# A nanobody against an acidic, partly oily helical surface

How does a binder cover exposed hydrocarbon when charged groups lie right beside it? That was the problem posed by this site on a HEAT repeat domain-containing protein from the FCB group. Its helices offered leucines, isoleucines and aromatic rings, interspersed with carboxylates that are costly to bury without a partner.

The target sequence: MDNNELIQLIRDKQWDDVIENILSCDDNEVFKFALSQKDCPEIIILDLWQALDPDVRILVAKHPNTPMSVLKSMVHSDNDPKVRRIASKSYHMRRRSD

The starting nanobody: QVQLQESGGGLVQPGGSLRLSCAASGFTFSSYDMRWYRQAPGEEREFVAFINKGGSVTNYADSVKGRFTISRDNGKNTLYLQMNSLKPEDTAVYFCVAGRIGEPQSWGQGTQVTVSS

Co-folded model of the target and the binder:
């Protein structure tokens, strides 16, 4: 499946098809587009949270659907200090809301 | 080549427990995130549980939270799913799935779990 097809599936909210195909993609712009959607499923976030591009990981850290376990791991283990700071902010904001 | 072989399925009564195993070979197991999916007859495949390559991050479908535990032993190249408090709704073929960015997901053959009185 090519990148344009994945982008269109994301626009059409065909998340089951996106879930099946997104790991075959190695394009940060497709990843960023998926993560820009408020309804991006947790399983896609679980697929992408360890992407090599820190800008992708920043979007993971900001996303409302990112699991708390991922945020905690990013706070403690991410190599990029900006990712760690953003993940820490998100983690603490959610702990207060829970 | 990625090879995944599930085992441990079977017939169990409601409220019972099973432990699934997935033996991995043909790749560096510790570099892959692992997942369990399941598929009931006539249904689409459903995400069950996720564990990252180092084992520090887990996540579960809402329907199994508190009942199922995913784990891995990177020294034995094995993925596990401990299933407790089983319900008839858990009846499905369970698949072990390996993933890494830039590669298609790799699926095992599946193991049947049947929860019936």
């Amino acid at each position: 499946m090519d990148n344009n097809e994945l982008i269109q599936l994301i626009r059409d909210k065909q998340w089951d098809d996106v879930i099946e195909n997104i790991l075959s993609c190695d394009d940060n712009e497709v990843f960023k587009f998926a993560l820009s959607q408020k309804d991006c499923p947790e399983i896609i976030i679980l697929d992408l949270w360890q992407a090599l591009d820190p800008d992708v990981r920043i979007l993971v850290a900001k996303h409302p659907n990112t699991p708390m376990s991922v945020l905690k791991s990013m706070v403690h283990s991410d190599n990029d200090p900006k990712v760690r700071r953003i993940a820490s902010k998100s983690y603490h904001m959610r702990r207060r809301s829970d | 080549q990625v090879q995944l072989q599930e085992s441990g399925g079977g017939l169990v009564q409601p409220g019972g427990s099973l432990r699934l195993s997935c033996a991995a070979s043909g790749f560096t197991f510790s570099s892959y995130d692992m997942r369990w999916y399941r598929q009931a007859p006539g249904e689409e495949r459903e995400f069950v549980a996720f564990i990252n390559k180092g084992g520090s991050v887990t996540n579960y479908a809402d329907s199994v939270k508190g009942r199922f535990t995913i784990s891995r032993d990177n020294g034995k190249n094995t993925l596990y799913l401990q299933m407790n408090s089983l319900k008839p709704e858990d009846t499905a073929v369970y698949f072990c799935v390996a993933g890494r960015i830039g590669e298609p997901q790799s699926w095992g053959q599946g193991t049947q779990v049947t929860v019936s009185s």

Every structure and outcome here was computed rather than measured, so the rankings are only predictions of binding. Numbering runs sequentially along each chain and follows no antibody scheme.

At the start, the binder's CDR2 lay across the target's L46, W49 and S69, with framework residue F47 against target I43. From CDR1, D33 hydrogen-bonded to target Q50 and R35 formed a salt bridge with target D47. CDR3 met the backbone of target L23 and a hydrophobic patch nearby.

A script chose the substitutions. Each trial was made from, and compared with, the best design so far, which I'll call the template.

## Trial 1: G102Q

Glutamine replaced G102 in CDR3, whose backbone had hydrogen-bonded to that of target L23. The variant ranked far worse, and it could not be placed on the target with confidence. Glycine probably allowed a close approach or a backbone turn that a side chain obstructed.

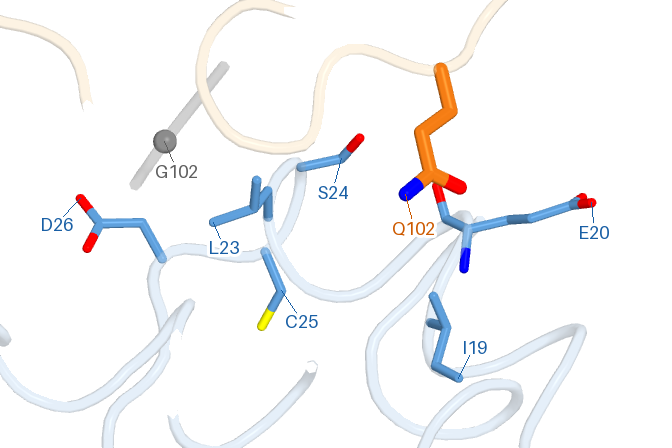
G102Q laid onto the template's pose, with the old residue in gray, the new in orange and target residues, including L23, S24 and C25, in blue. Dashes in these pictures mark polar contacts in a single prediction; the discussion ignores those that don't recur across predictions.

## Trial 2: R100F

R100, also in CDR3, had only grazed target L23, and here it became phenylalanine. This ranked far worse, with no reliable docking. So faint a contact did not explain the loss, though arginine may have supported the loop's own shape.

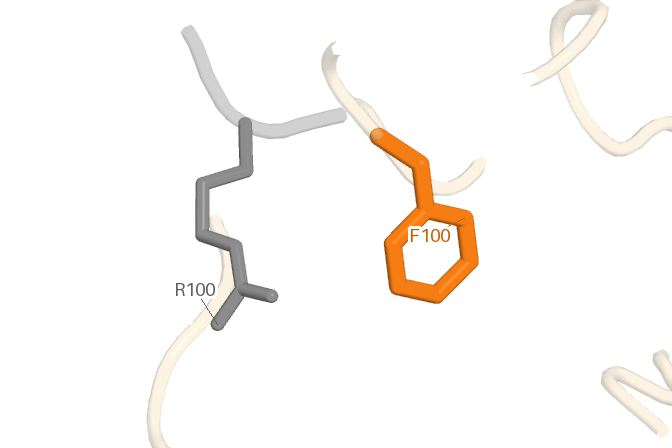
R100F laid onto the template's pose, with no target residue near enough to draw.

## Trial 3: D33Y and I101M

Tyrosine replaced D33, the hydrogen-bond partner of target Q50, while methionine replaced I101 in CDR3, which had nestled among the target's F31, L48 and A51. The pair ranked far worse and left the binding mode uncertain. A bulky ring may have crowded the polar contact, or methionine may have fitted the patch poorly, but the trial could not separate the two.

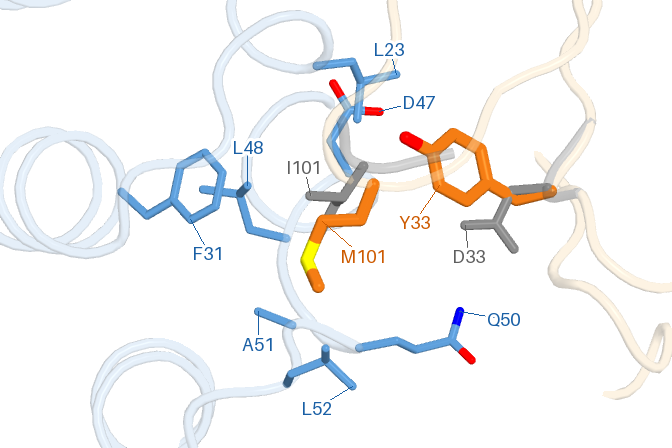
D33Y and I101M laid onto the template's pose, near target F31, L48, Q50 and A51.

## Trial 4: I101D

This time I101 changed alone, bringing aspartate to its place against the target's F31, L48 and A51. The design ranked far worse, and no trustworthy complex emerged. The likely cause was the cost of stripping water from a carboxylate on a nonpolar patch that offered nothing in return.

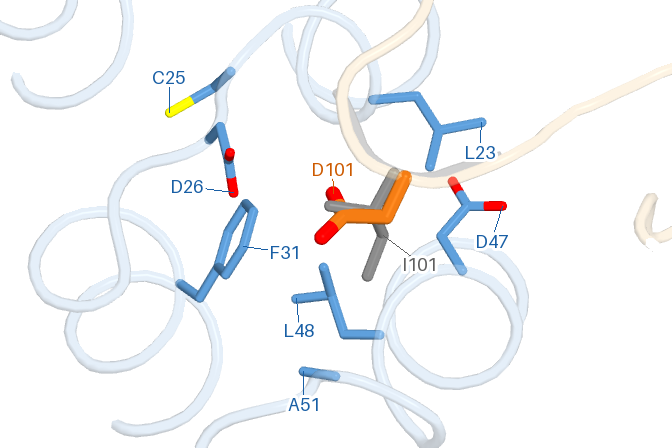
I101D laid onto the template's pose, near target F31, D47, L48 and A51.

## Trial 5: G99N

Asparagine took the place of G99, a CDR3 residue in marginal contact with target L23. It ranked far worse, and the binder's position became unclear. With little direct contact to lose, I suspect the loop needed glycine's small size or flexibility.

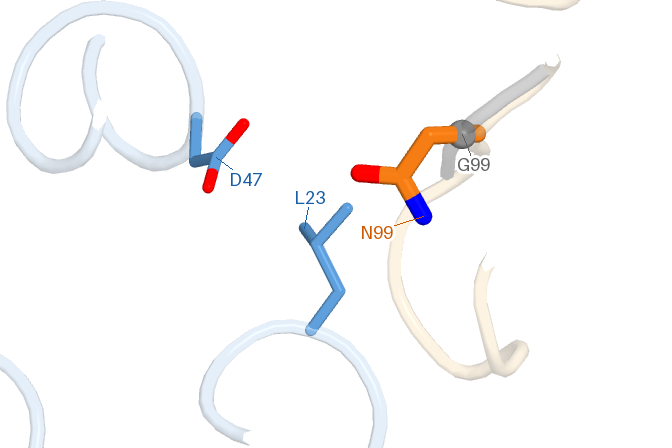
G99N laid onto the template's pose, beside target L23 and D47.

## Trial 6: T58S

In CDR2, T58 had made a backbone hydrogen bond to target S69, and serine removed just a methyl group from it. The variant ranked far worse, without a dependable placement. The contacts gave no explanation, since serine has the same backbone. Perhaps threonine's branching helped hold the strand extended.

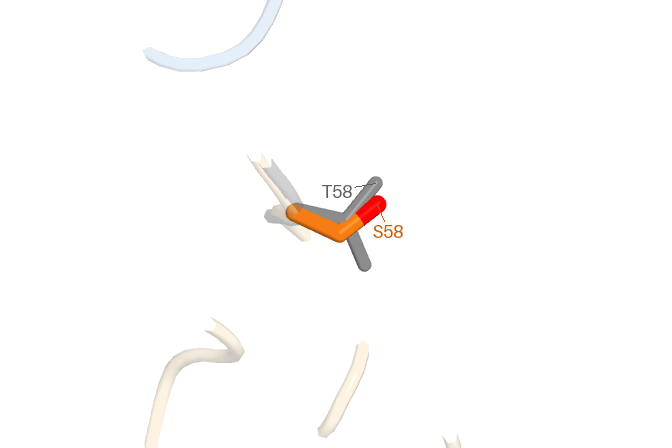
T58S laid onto the template's pose, with no target residue within drawing distance.

## Trial 7: K53S

K53 in CDR2, which had brushed target Q50, was shortened to serine. The ranking hardly moved, and the starting design remained the template. S53 found no lasting partner, while in CDR3, P104 came against target S24 and Q105 lost touch with target L23. The lysine apparently contributed little.

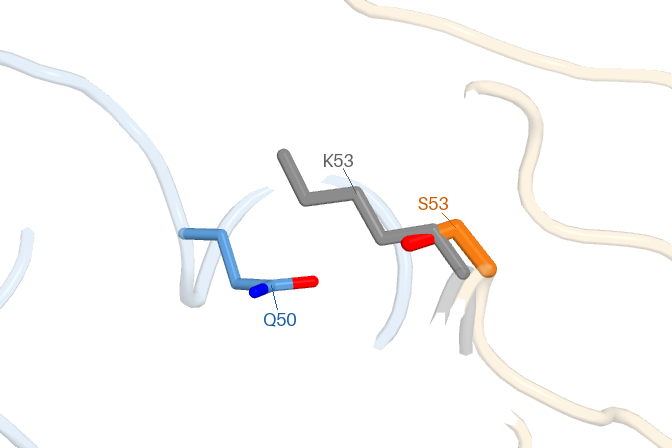
K53S beside target Q50.

## Trial 8: G102S and E103D

G102 and E103 of CDR3 had both bonded to target L23, backbone to backbone. They became serine and aspartate. Together they ranked far worse, yielding no credible arrangement of the two proteins. Even a small side chain at 102 may have been too much, although E103D could have shared the blame.

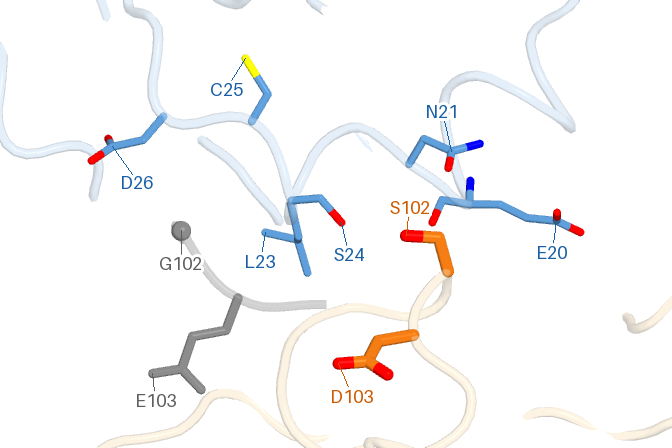
G102S and E103D laid onto the template's pose, near target E20, L23, S24 and D26.

## Trial 9: G102F

Phenylalanine was then tried at G102, beside the backbone of target L23. This too ranked far worse, with the docking unresolved. Polar and aromatic replacements had now fared alike, which suggested a constraint of space or backbone geometry more than one of polarity.

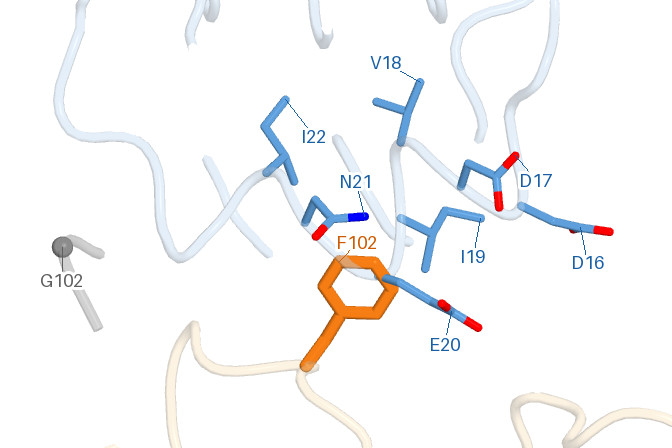
G102F laid onto the template's pose, with target residues D16 through I22.

## Trial 10: Q105R

Farther along CDR3, Q105 had rested against target L23, and arginine replaced it. The design ranked better and became the template.

R105 kept that contact, added a hydrogen bond to the backbone of target I19 and formed a salt bridge with target D47. Arginine plausibly suited this mixed surface because its hydrocarbon stem could lie along a leucine while its charged tip reached oxygen atoms beyond.

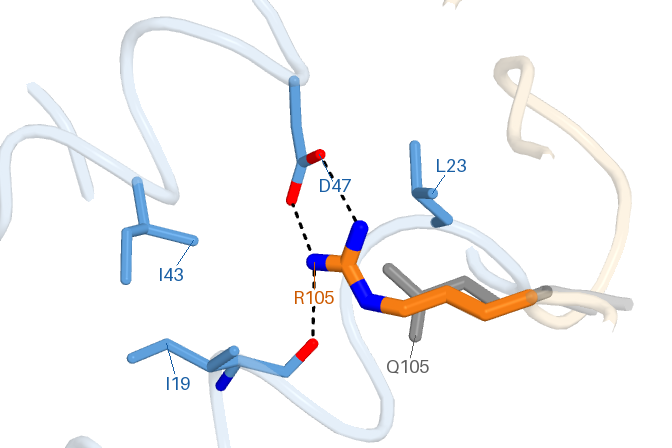
Q105R among target I19, L23, I43 and D47.

## Trial 11: K53R and N59R

Two CDR2 residues became arginine: K53, at the fringe of target Q50, and N59, which had hydrogen-bonded to target E42 and leaned on target L46 and P67. The result ranked far worse.

The binder sat differently. R59 now bonded to the backbone of target L23 and C25 and lay against target F31 and A51, while R53 skimmed target E20. Arginine may have been too long for the original niche at 59, though neither substitution was tested alone. Extra positive charge was evidently no guarantee against an acidic target.

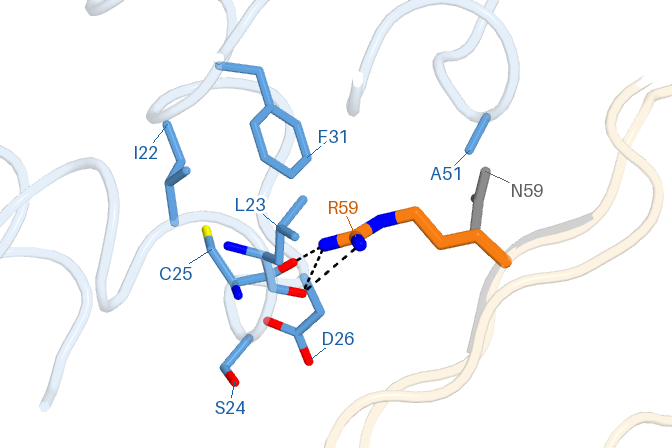
N59R, with the earlier binder laid onto the variant's pose, near target L23, C25, F31 and A51.

## Trial 12: F50L and E103T

Leucine replaced F50, the CDR2 ring lying on target L46, and threonine replaced E103, a backbone partner of target L23. The combination ranked far worse, and no convincing complex was predicted. Leucine may have covered its neighbor less well, or branched threonine may have strained CDR3.

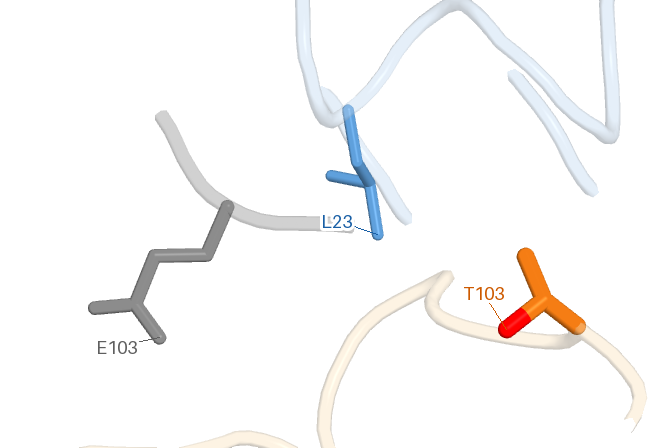
E103T laid onto the template's pose, beside target L23.

## Trial 13: F50Y and K53Y

Tyrosine went in at both F50, which had pressed on target L46, and K53, which had scarcely reached target Q50. This pair ranked better, and both substitutions joined R105 in the template.

Y50 stayed on target L46 and gained hydrogen bonds to target W49 and Q50, while Y53 settled against that same glutamine. Tyrosine at 50 seemed to fit a boundary between oily and polar surface, keeping the ring and adding a hydroxyl. The credit, however, belonged to the pair.

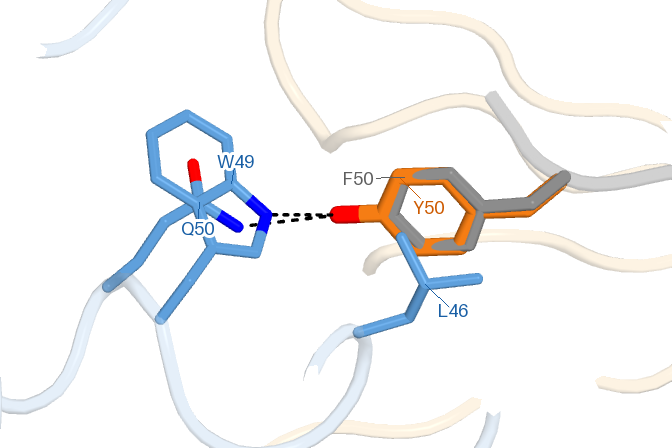
F50Y with target L46, W49 and Q50.

## Trial 14: Y50F and R100G

Y50, in contact with the target's L46, W49 and Q50, returned to phenylalanine, and R100, only lightly touching target L23, became glycine. The variant ranked far worse and could not be positioned reliably. It had lost a hydroxyl and probably gained a floppier CDR3, and this trial alone could not apportion the damage.

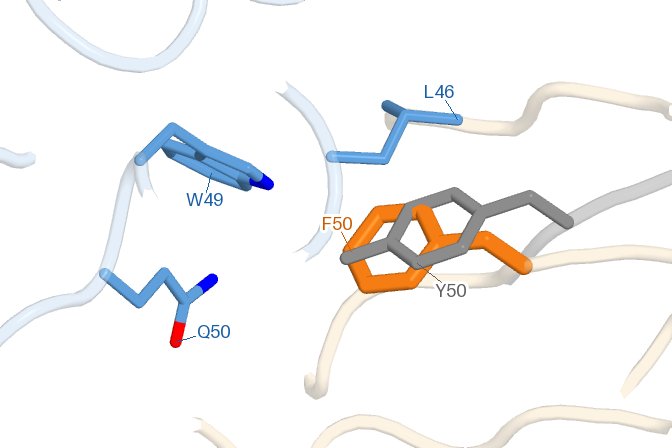
Y50F with target L46, W49 and Q50.

## Trial 15: R100G

Here Y50 stayed, and the only change was glycine for R100, at the edge of target L23. Again the design ranked far worse, so this substitution could have accounted for the previous drop by itself. G100 still grazed the same leucine, leaving the contacts uninformative. With both phenylalanine and glycine disfavored, arginine seemed to have a structural role within the binder.

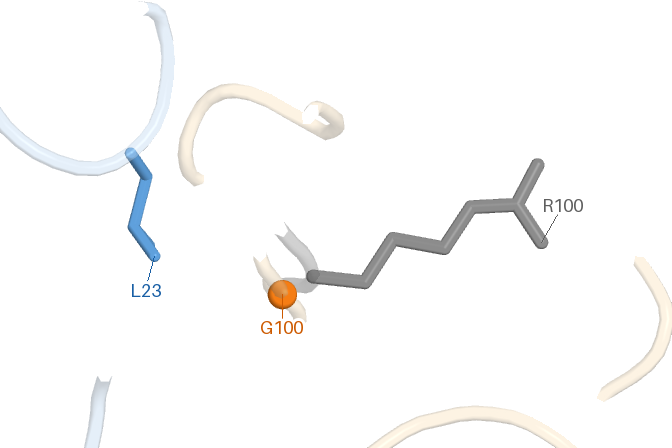
R100G beside target L23.

## Trial 16: Y50L and T58I

Leucine replaced Y50, which had engaged the target's L46, W49 and Q50, and isoleucine replaced T58, whose backbone had bonded to target S69. These ranked far worse than the template.

The hydrogen bonds at both positions disappeared, leaving L50 in faint contact with target L46 and I58 with target S69. A new bond from the binder's R35 to the backbone of target L46 did not compensate. CDR2 had probably loosened, through either substitution or both.

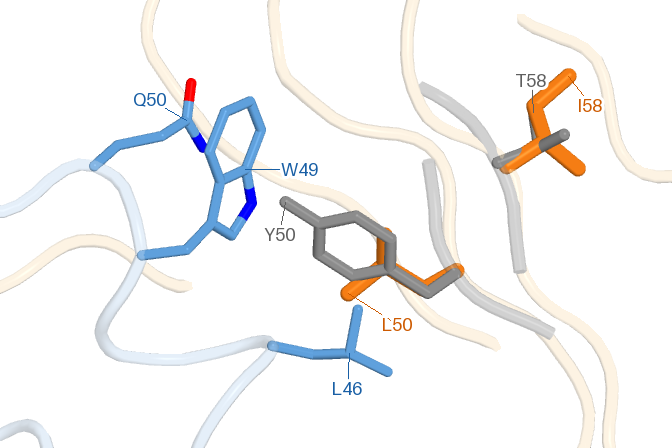
Y50L and T58I with target L46, W49 and Q50.

## Trial 17: R105Q

R105 reverted to glutamine, removing the side chain that had reached the target's I19, L23 and D47. The design ranked about the same, and the template kept its arginine.

Q105 retained only the contact with target L23, while the binder's F47 gained one with target L46. Perhaps the new tyrosines had made the salt bridge less important. The benefit of a substitution evidently depended on the design around it.

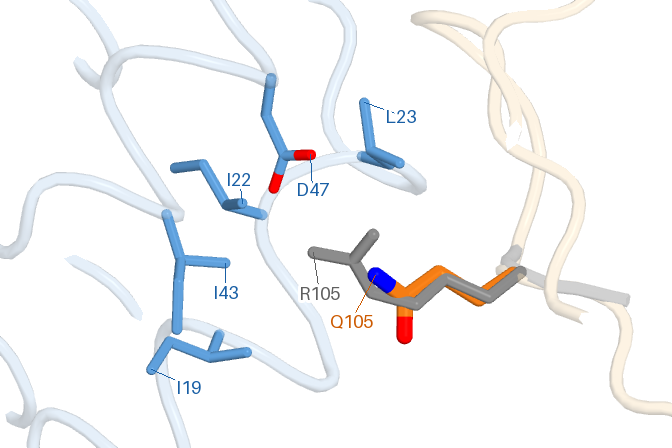
R105Q among target I19, I22, L23, I43 and D47.

## Trial 18: E103F

Phenylalanine replaced E103, the CDR3 residue whose main chain had bonded to that of target L23. The variant ranked better, and F103 was carried forward.

The backbone bond persisted and no new contact appeared, so the contacts did not explain the gain. Removing a negative charge near an acidic target may have helped. Threonine had also removed it, in a design that ranked far worse, but F50L had confounded that comparison.

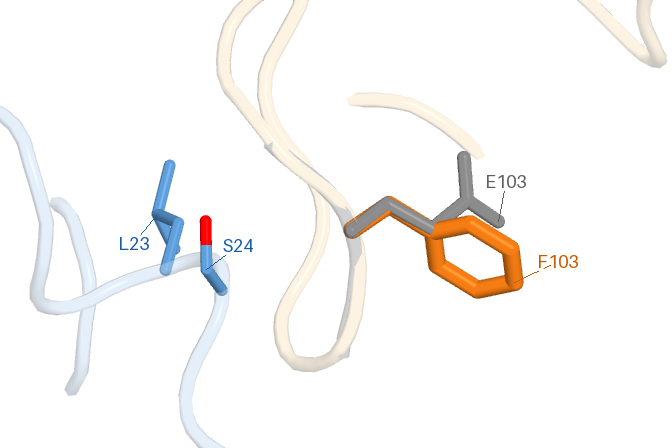
E103F beside target L23 and S24.

## Trial 19: N59S

Serine replaced N59 in CDR2, which had hydrogen-bonded to target E42 and sat against target L46 and P67. The ranking was essentially unchanged, so the template kept asparagine. S59 reproduced those contacts, suggesting that a small polar side chain was enough.

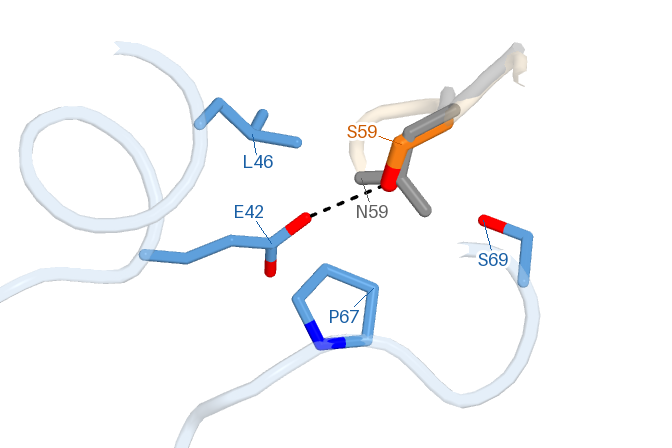
N59S with target E42, L46, P67 and S69.

## The design with F50Y, K53Y, E103F and Q105R

The best design overall carried these four substitutions and ranked far better than the start. Its interface was predicted with confidence, although framework residue E44 lay near the like-charged target D16.

Its sequence: QVQLQESGGGLVQPGGSLRLSCAASGFTFSSYDMRWYRQAPGEEREFVAYINYGGSVTNYADSVKGRFTISRDNGKNTLYLQMNSLKPEDTAVYFCVAGRIGFPRSWGQGTQVTVSS

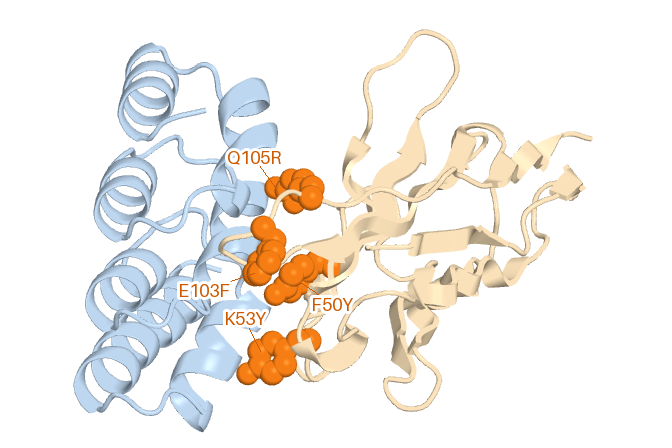
The whole final complex, with the target in pale blue, the binder in pale orange and the side chains that differ from the start as orange spheres.

## What this target wanted from a binder

In CDR3, the predictions favored a loop that met target L23 backbone to backbone through binder positions 102 and 103, with a hydrophobic I101 on the target's F31, L48 and A51. They favored keeping glycine at 99 and 102 and arginine at 100, probably for loop shape. Phenylalanine was preferred to glutamate at 103. Arginine at 105 helped early on, though glutamine later served about as well.

In CDR2, they favored tyrosines at 50 and 53, taken together, against the target's L46, W49 and Q50, along with threonine at 58 and a compact hydrogen-bonding residue at 59 facing target E42. The binder's D33 and R35 supplied polar partners for target Q50 and D47, while its F47, N52 and V57 covered hydrophobic surface, though none of these five was varied alone.

The predictions argued against a side chain at binder position 102, a carboxylate at 101 and, less certainly, leucine at 50 or arginine at 59. They also warned against treating a residue as free to change merely because it made little contact with the target.